The target was the dATP/dGTP diphosphohydrolase MazZ domain-containing protein from Tuwongella immobilis.

Target sequence: MSEQIRIKRDFIRSNDGLIEMPKETSGFINAILSVAQFRGSITSEIWGHLHACLLDASWEWSQKTFGSVEYRGPKGPLLHLEKEVREAVQAIGTPELAEELADCQLLIWDAARRAGLGPVELLMEVWKKLQKNQKRHWPKPTTDQPVEHLREDSK

Starting minibinder sequence: MKKKTYEKIKEAVKEDPEINHWFRKMYRVLVAFKDENLSEEEKEFLRKAVDYFEGFLKNFVEPEDAEKLADELREYLFED

Predicted starting complex, target first:
Amino acid sequence: MSEQIRIKRDFIRSNDGLIEMPKETSGFINAILSVAQFRGSITSEIWGHLHACLLDASWEWSQKTFGSVEYRGPKGPLLHLEKEVREAVQAIGTPELAEELADCQLLIWDAARRAGLGPVELLMEVWKKLQKNQKRHWPKPTTDQPVEHLREDSK
Amino acid sequence: MKKKTYEKIKEAVKEDPEINHWFRKMYRVLVAFKDENLSEEEKEFLRKAVDYFEGFLKNFVEPEDAEKLADELREYLFED
């Protein structure tokens, strides 16, 4: 004989049919982040699972707020990212930079999802790009870099 | 740690991918703290995380089943 656990079916769904996650998901994330903050470090295994939770939370929020991929593609998040990068540059040297960088990260995740790249697919593309970059030669910056450095430009 | 309760809840939520993904990720985060050398403050936050996981489950399964898994986790994480 087996004991079966039955799921309750009275949860709330959004207009797109997505299940609205309960407030306990936010509480959980906050509690785990508090452990990480007090420790100053956590294992890569814990980071991986926590990172997955954040990816889910951000995607759930985006779909609830802006709709599914059928109604909104990656263009909006990418145009927003363009503005947000400019704000991040202006925030260099202030406490606000951390928030601006977090905004950029959320927008990249959102744009990727809306372009059909889930987190695994995006991670694979990041690795592929890193490998390509590692095979190229990159000049070292000499100072704050003279952007007007006289390179023979192939105009 | 015995995984009987975990497997039962996993089976119950398998047809709802959103619930299933959150359930499995939260569980995996919690068990990953086993054998970590935690301070009392860190343990208190981890206990809160188990409490939130239990509350999360109570939205989707009977309270008795959620409480059983949460208690198994408390024994696993906080009792030698």

All structures and binding effects here were computed rather than measured, and may be mistaken.

The first variant put glutamate in place of the binder's Asp16 and glycine in place of its Ala32. Predicted binding improved. Glutamate kept the aspartate's salt bridges to target Arg9 and Arg13 and, being a carbon longer, also lay against target Ile7, Phe11 and Ile19. Glycine gave up most of the alanine's contact with target Glu45 and Ile46. The added nonpolar contact at position 16 may explain the gain, though neither replacement was tested alone. This variant became the parent, the design on which further replacements were made.

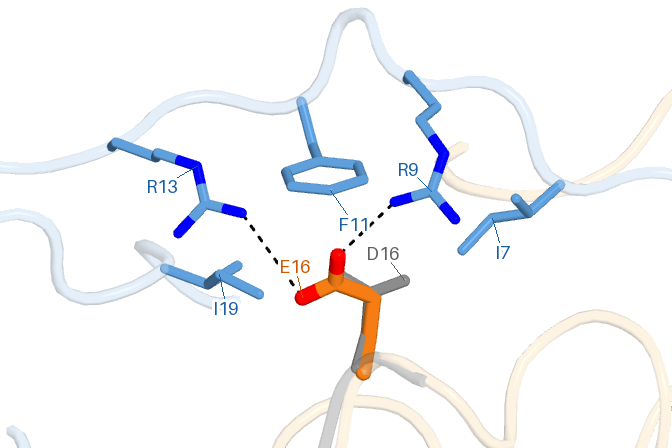
Glutamate (orange) in place of binder Asp16 (gray), with target Ile7, Arg9, Phe11, Arg13 and Ile19 in blue. Each close-up shows one of several predicted models, with close polar atoms joined by dashes; the discussion ignores those that don't recur across predictions.

With glutamine in place of Met26 and phenylalanine in place of Leu38 in the binder, the modelled interface deteriorated. Both positions kept their partners, target Phe28 and Arg39 respectively, so the contacts offered little explanation. A polar amide may have suited the ring of target Phe28 less well than methionine did. The parent was kept.

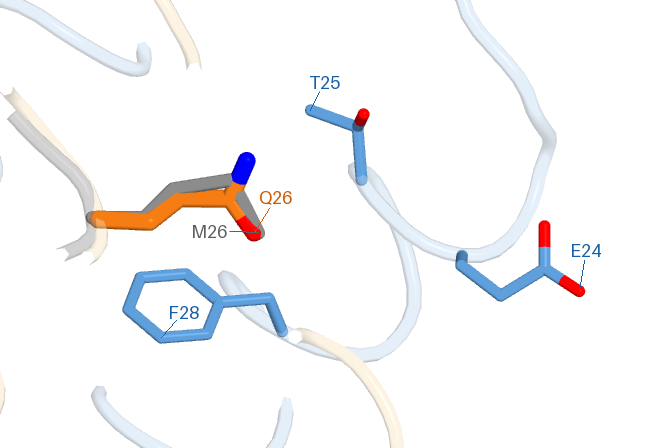
Glutamine in place of binder Met26, near target Glu24, Thr25 and Phe28.

Next, the binder received isoleucine in place of Val29 and histidine in place of Asn59, and predicted binding was improved. Valine, in the second helix, had touched target Phe28, Ile32 and His49; isoleucine held these and also reached Leu50. Histidine stayed against target Pro22 and made a hydrogen bond to target Glu24. Better filling of a largely hydrophobic patch, the polar contact, or both could have helped. Both replacements passed into the new parent.

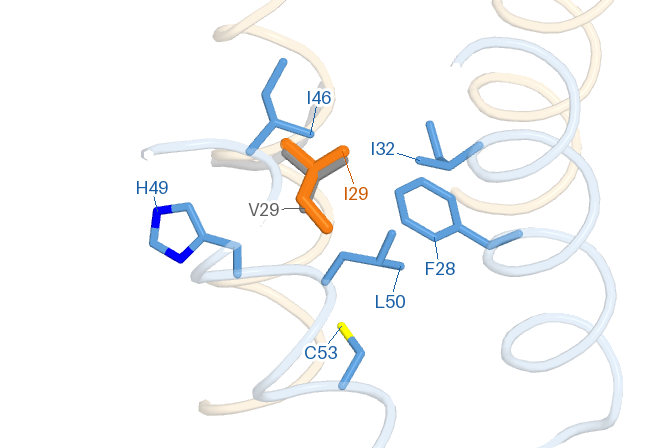
Isoleucine in place of binder Val29, among target Phe28, Ile32, His49 and Leu50.

Leucine in place of the parent's Ile29, together with aspartate in place of its Phe60, greatly reduced predicted binding. Leucine lost touch with target Ile32. Phe60 had rested on target Phe11 and Pro22 while its backbone hydrogen-bonded to that of target Lys8; aspartate exchanged all this for a salt bridge to target Arg9. The binder shifted, and its Lys8 and Ile9 left target Ile5. A new charge pair was apparently poor compensation, and the variant was dropped.

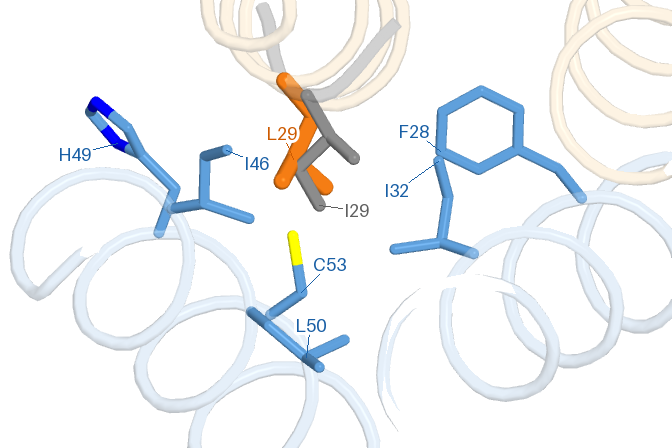
Leucine in place of binder Ile29, among target Phe28, Ile32, His49 and Leu50.

The binder was then given serine in place of Trp22 and leucine in place of Phe33. The modelled interface deteriorated sharply. Tryptophan had spread across target Met21, Thr25, Ile29, Cys53, Asp56 and Ala57 and hydrogen-bonded to Glu60, whereas serine only grazed Met21. Leucine preserved the phenylalanine's contacts with target Val35 and Ile46, which made removal of the broad indole ring the likelier cause. Neither replacement was kept.

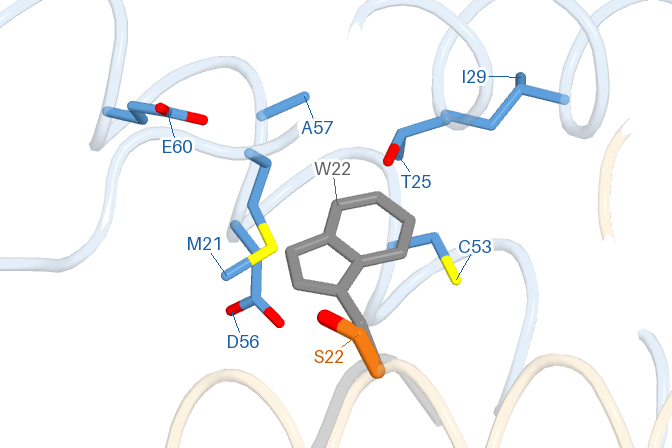
Serine in place of binder Trp22, facing target Met21, Thr25, Ile29, Cys53, Asp56 and Glu60.

Another variant carried isoleucine in place of binder Met26 and asparagine in place of binder Ala49. Predicted binding fell steeply. In the parent both positions touched target Phe28, and Ala49 also met target Ile32. The variant could not be placed reliably on the target, so its contacts were unknown. A larger, polar side chain may have fitted badly in the alanine's hydrophobic niche, or the branched isoleucine may have failed to mimic flexible methionine. The parent stayed.

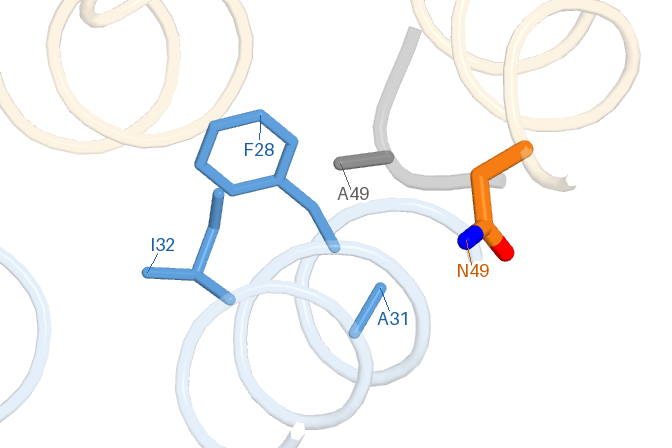
Asparagine in place of binder Ala49, with the variant laid onto the parent's pose beside target Phe28, Ala31 and Ile32.

Tyrosine in place of Ile19 and valine in place of Phe45 in the binder reduced predicted binding. Tyrosine kept contact with the target's own Ile19 but traded target Phe11 for Met21. Valine remained against target Phe38, leaving Ser34 for Ala31 and Val35. Binder Glu16 also lost target Ile7. The new contacts seemed not to make up for the old, and the pair was set aside.

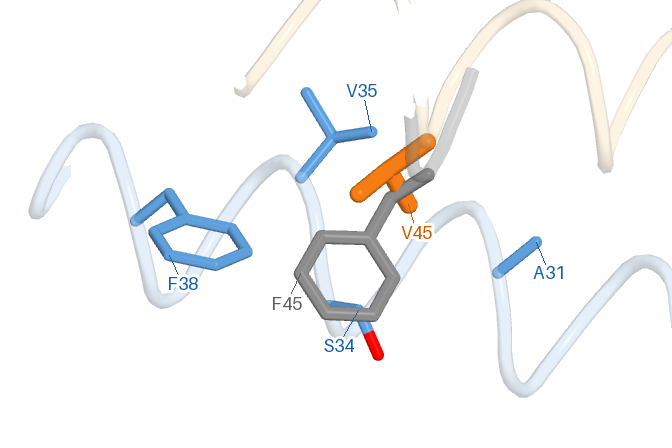
Valine in place of binder Phe45, beside target Ala31, Ser34, Val35 and Phe38.

When the binder had glutamine in place of Arg28 and tyrosine in place of Phe60, the modelled interface deteriorated. The contacts did not show why. Glutamine still leaned on target His49, and tyrosine retained both the backbone hydrogen bond to target Lys8 and the contacts with target Phe11 and Pro22. The lost charge or the added hydroxyl might have carried a cost. Neither went forward.

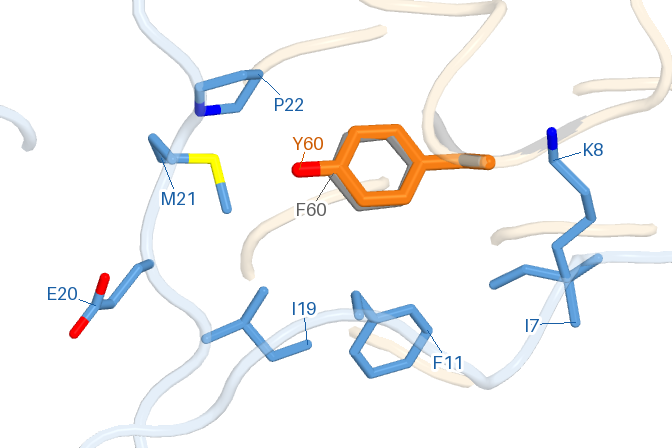
Tyrosine in place of binder Phe60, near target Lys8, Phe11, Met21 and Pro22.

Phenylalanine in place of binder Glu16 was paired with glutamate in place of binder Asn37. Predicted binding was essentially unchanged. The ring gave up the salt bridges to target Arg9 and Arg13 but lay against target Ile7, Arg9, Phe11 and Ile19. Position 37, previously only brushing target Arg39, hydrogen-bonded to it through the backbone. Nonpolar contact may have roughly offset the lost charge pairs, and the parent was retained.

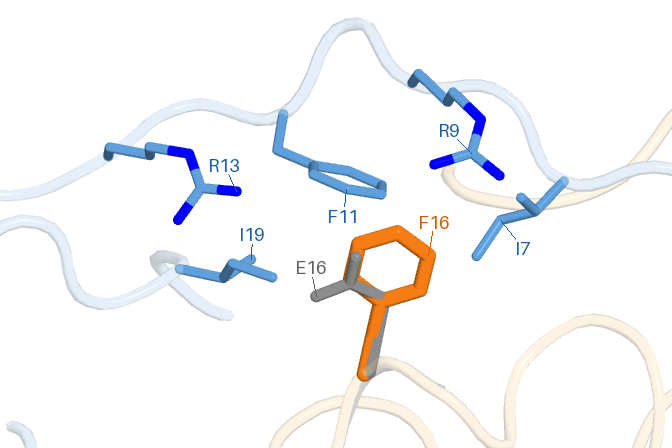
Phenylalanine in place of binder Glu16, with target Ile7, Arg9, Phe11, Arg13 and Ile19.

With leucine in place of Glu16 and lysine in place of Phe56, the binder's predicted binding was reduced. Of the glutamate's partners, leucine kept only target Ile7, supplying neither salt bridges nor the coverage of a ring. Phe56 had lain on target Pro22 and Thr25; lysine instead touched target Met21 and Glu24 and hydrogen-bonded to Thr25. Losses at either site could have been responsible, and the variant was discarded.

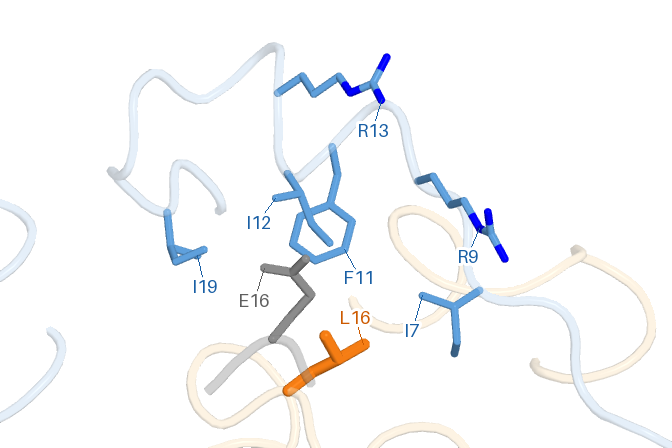
Leucine in place of binder Glu16, with target Ile7, Arg9, Phe11, Arg13 and Ile19.

The next variant had lysine in place of binder Trp22 and tyrosine in place of binder Gly32. Its modelled interface deteriorated severely. Lysine touched target Met21 and formed a salt bridge with target Glu60, but abandoned the rest of the tryptophan's footprint. Tyrosine reached target Glu45, Ile46 and His49, where glycine had made almost no contact, while binder Ile29 lost target Leu50. A slender charged chain probably could not stand in for the indole, and bulk at position 32 may have added to the harm. The parent stood.

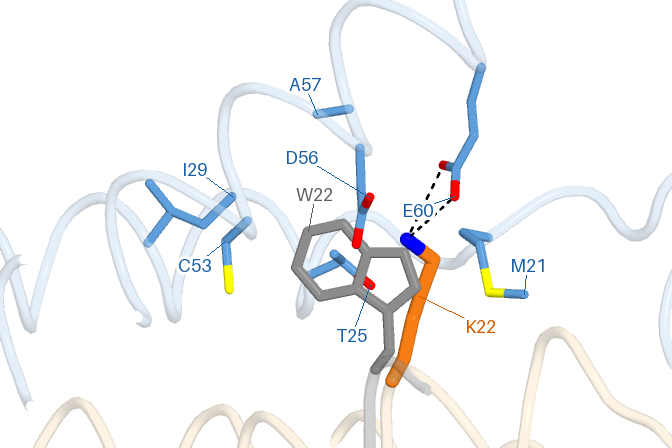
Lysine in place of binder Trp22, facing target Met21, Thr25, Ile29, Cys53, Asp56 and Glu60.

Putting phenylalanine in place of the parent's Ile9 and isoleucine in place of its Gly32 strongly reduced predicted binding. Position 9 still touched target Ile5, and position 32 now rested against target Glu45 and Ile46. However, binder Ala12 lost target Arg6, and binder Val13 and Glu16 lost target Ile7. Extra bulk at either site may have eased the first helix away from the target's N-terminal loop. Both replacements were left behind.

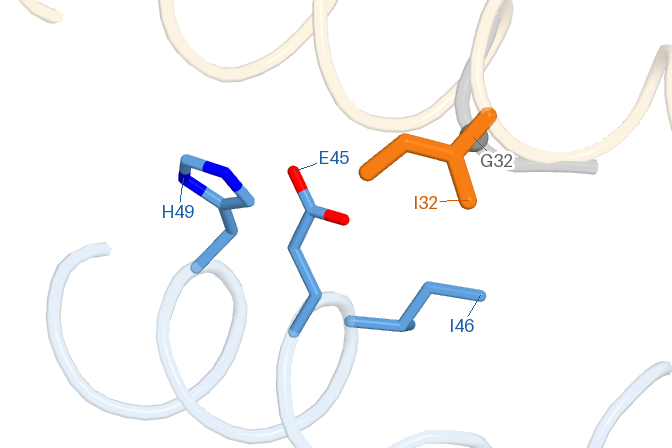
Isoleucine in place of binder Gly32, next to target Glu45, Ile46 and His49.

Isoleucine in place of binder Phe60, with arginine in place of binder Glu62, left predicted binding about the same. Isoleucine lost target Pro22 but kept target Phe11 and the backbone hydrogen bond to target Lys8. Position 62 stayed at the fringe of the interface. This suggested that an aliphatic side chain could do much of the ring's work at position 60, although the parent was not displaced.

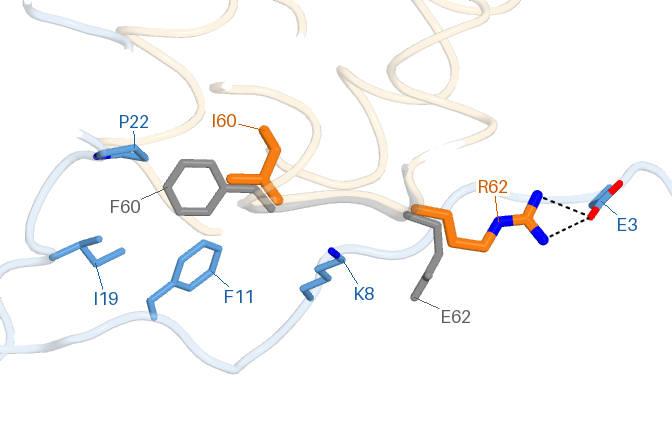
Isoleucine in place of binder Phe60 and arginine in place of binder Glu62, near target Glu3, Lys8, Phe11 and Pro22.

The binder then took leucine in place of Phe45 and tyrosine in place of Asp65. There was little change in predicted binding. Leucine preserved the contacts with target Ser34 and Phe38 and added Val35, while tyrosine met target Ile5 as aspartate had. Unlike the shorter valine, leucine seemed long enough to cover the phenylalanine's patch. The parent again remained.

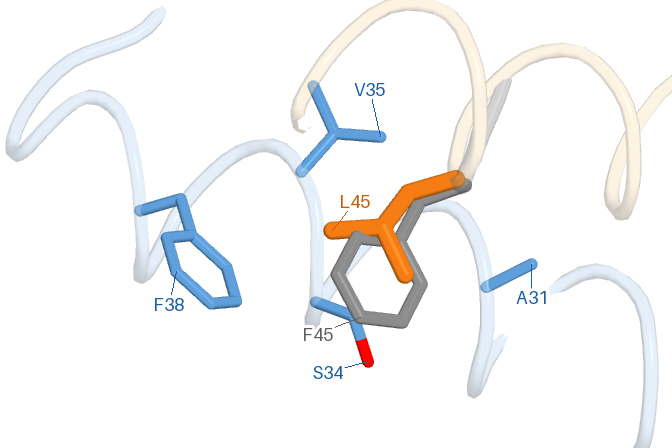
Leucine in place of binder Phe45, beside target Ala31, Ser34, Val35 and Phe38.

With tyrosine in place of binder Lys8 and tryptophan in place of binder Glu42, the modelled interface deteriorated. Tyrosine stayed on target Ile5 but lost the lysine's salt bridge and hydrogen bond to target Glu3. Tryptophan stayed on target Phe38 but lost the glutamate's salt bridge and other contact with target Arg39. Each ring had removed a charge complementary to the target, a plausible reason for the decline. Neither was adopted.

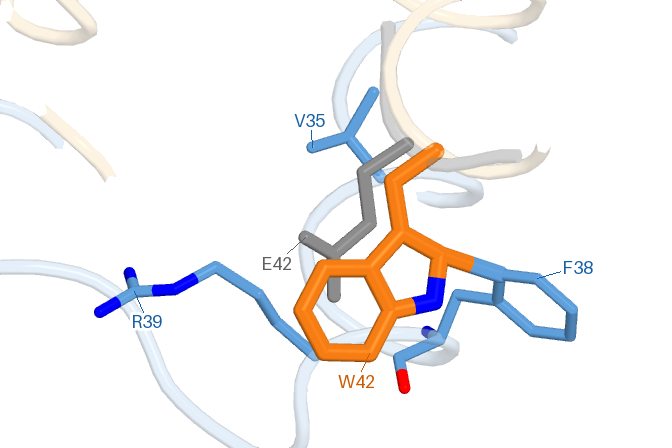
Tryptophan in place of binder Glu42, near target Val35, Phe38 and Arg39.

Aspartate in place of Glu15 and arginine in place of Lys48 left the binder's predicted binding effectively unchanged. Glutamate had only skimmed target Arg9, and aspartate made no consistent contact. Arginine, like lysine, scarcely reached target Ala31. These replacements conserved charge at the rim of the interface, where there was probably little to gain or lose, and they were not carried forward.

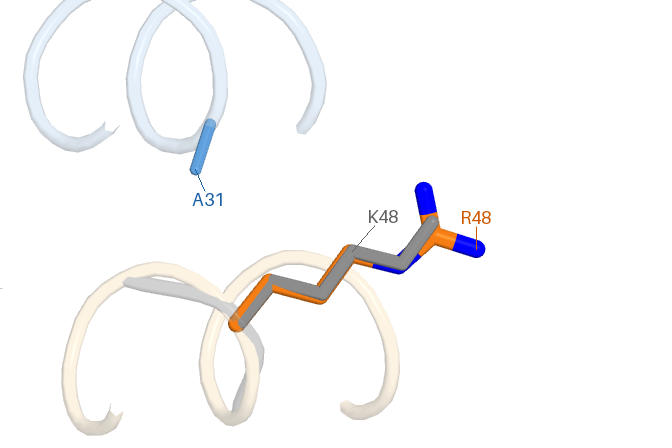
Arginine in place of binder Lys48, near target Ala31.

Leucine in place of binder Phe45 appeared again, now with arginine in place of binder Phe60. Predicted binding was reduced. Leucine made the same contacts as before. Arginine lost target Phe11 and the backbone hydrogen bond to target Lys8, and hardly met Pro22, while binder Lys8 and Ile9 came off target Ile5. Since the leucine had been tolerated in another pairing, the charge at position 60 was the stronger suspect. The parent was kept.

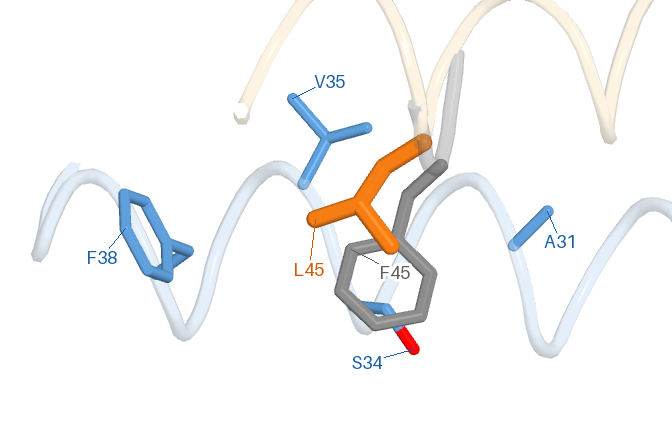
Leucine in place of binder Phe45, with target Ala31, Ser34, Val35 and Phe38.

Arginine in place of binder Glu42 was combined with valine in place of binder Phe45, and the modelled interface deteriorated greatly. Arginine lost the glutamate's hold on target Phe38 and Arg39, as might be expected of a positive charge brought near another. Valine touched target Ala31 and Val35 rather than Ser34 and Phe38. Neither position now covered target Phe38, which probably compounded the loss of the salt bridge. The variant was dropped.

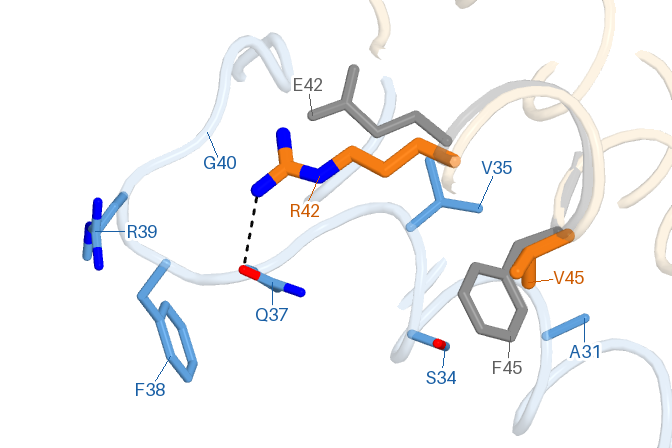
Valine in place of binder Phe45 and arginine in place of binder Glu42, with target Ala31, Ser34, Val35, Phe38 and Arg39.

With glutamine in place of Glu18 and isoleucine in place of Val61 in the binder, predicted binding improved. Glutamate had made only glancing contact. Glutamine settled against target Ile19, Met21 and Glu60, hydrogen-bonding to Glu60 and to the backbone of Ile19. Its neutral amide could donate hydrogen bonds where a carboxylate would have faced a like charge. Isoleucine merely kept the valine's contact with target Ile5 and backbone hydrogen bond to target Lys8, though the pairing left each contribution unresolved. Both replacements were kept.

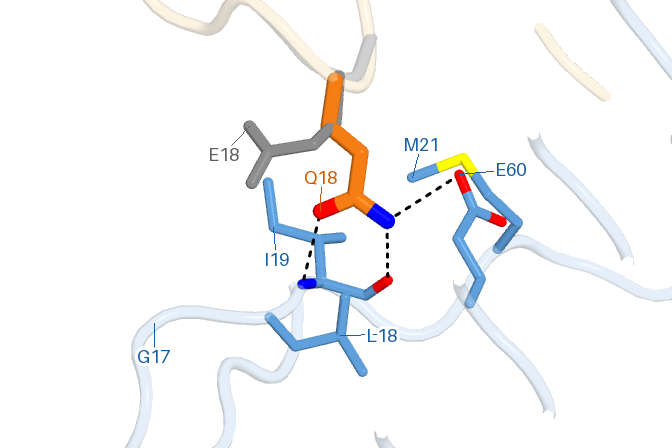
Glutamine in place of binder Glu18, with target Leu18, Ile19, Met21 and Glu60.

That variant was the best overall, with a confidently modelled interface and predicted binding greatly improved over the start. It carried Glu16, Gln18, Ile29, Gly32, His59 and Ile61 as replacements.

Final minibinder sequence: MKKKTYEKIKEAVKEEPQINHWFRKMYRILVGFKDENLSEEEKEFLRKAVDYFEGFLKHFIEPEDAEKLADELREYLFED

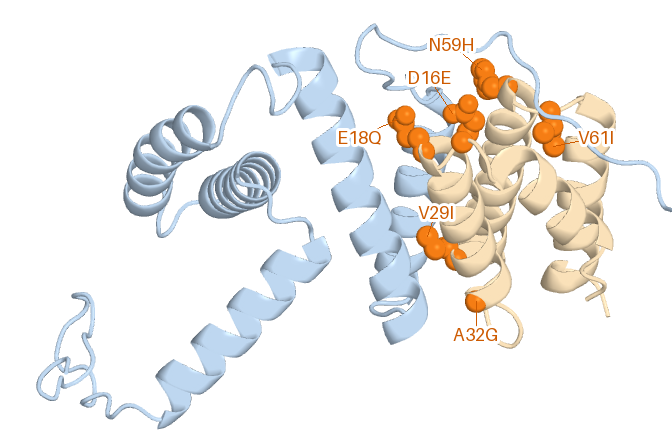
The whole final complex, with the target in pale blue, the binder in pale orange and the side chains that differ from the start as orange spheres.

Because replacements came in pairs, the preferences of single positions remained inferences. At the centre of the interface, the predictions favored a hydrophobic binder face: tryptophan at 22 for its broad footprint and hydrogen bond to target Glu60, isoleucine at 29 to reach target Ile32 and Leu50, and methionine at 26 and a small alanine at 49 against target Phe28. Farther out, they favored phenylalanine at 56, phenylalanine or leucine at 45 against target Phe38, and phenylalanine or isoleucine at 60 against target Phe11, with the backbone hydrogen bond to target Lys8 intact.

Around that face, the predictions favored polar binder residues matched to their neighbours: glutamate at 42 for target Arg39, glutamate at 16 for target Arg13 and the nonpolar residues nearby (though phenylalanine was tolerated), lysine at 8 near target Glu3, and hydrogen-bond donors at 18 and 59 for target Glu60 and Glu24. They disfavored variants that removed the tryptophan, put a charge at 56 or 60, made 26 or 49 polar, shortened 45 to valine, took the acid from 42 or placed a bulky side chain at 32.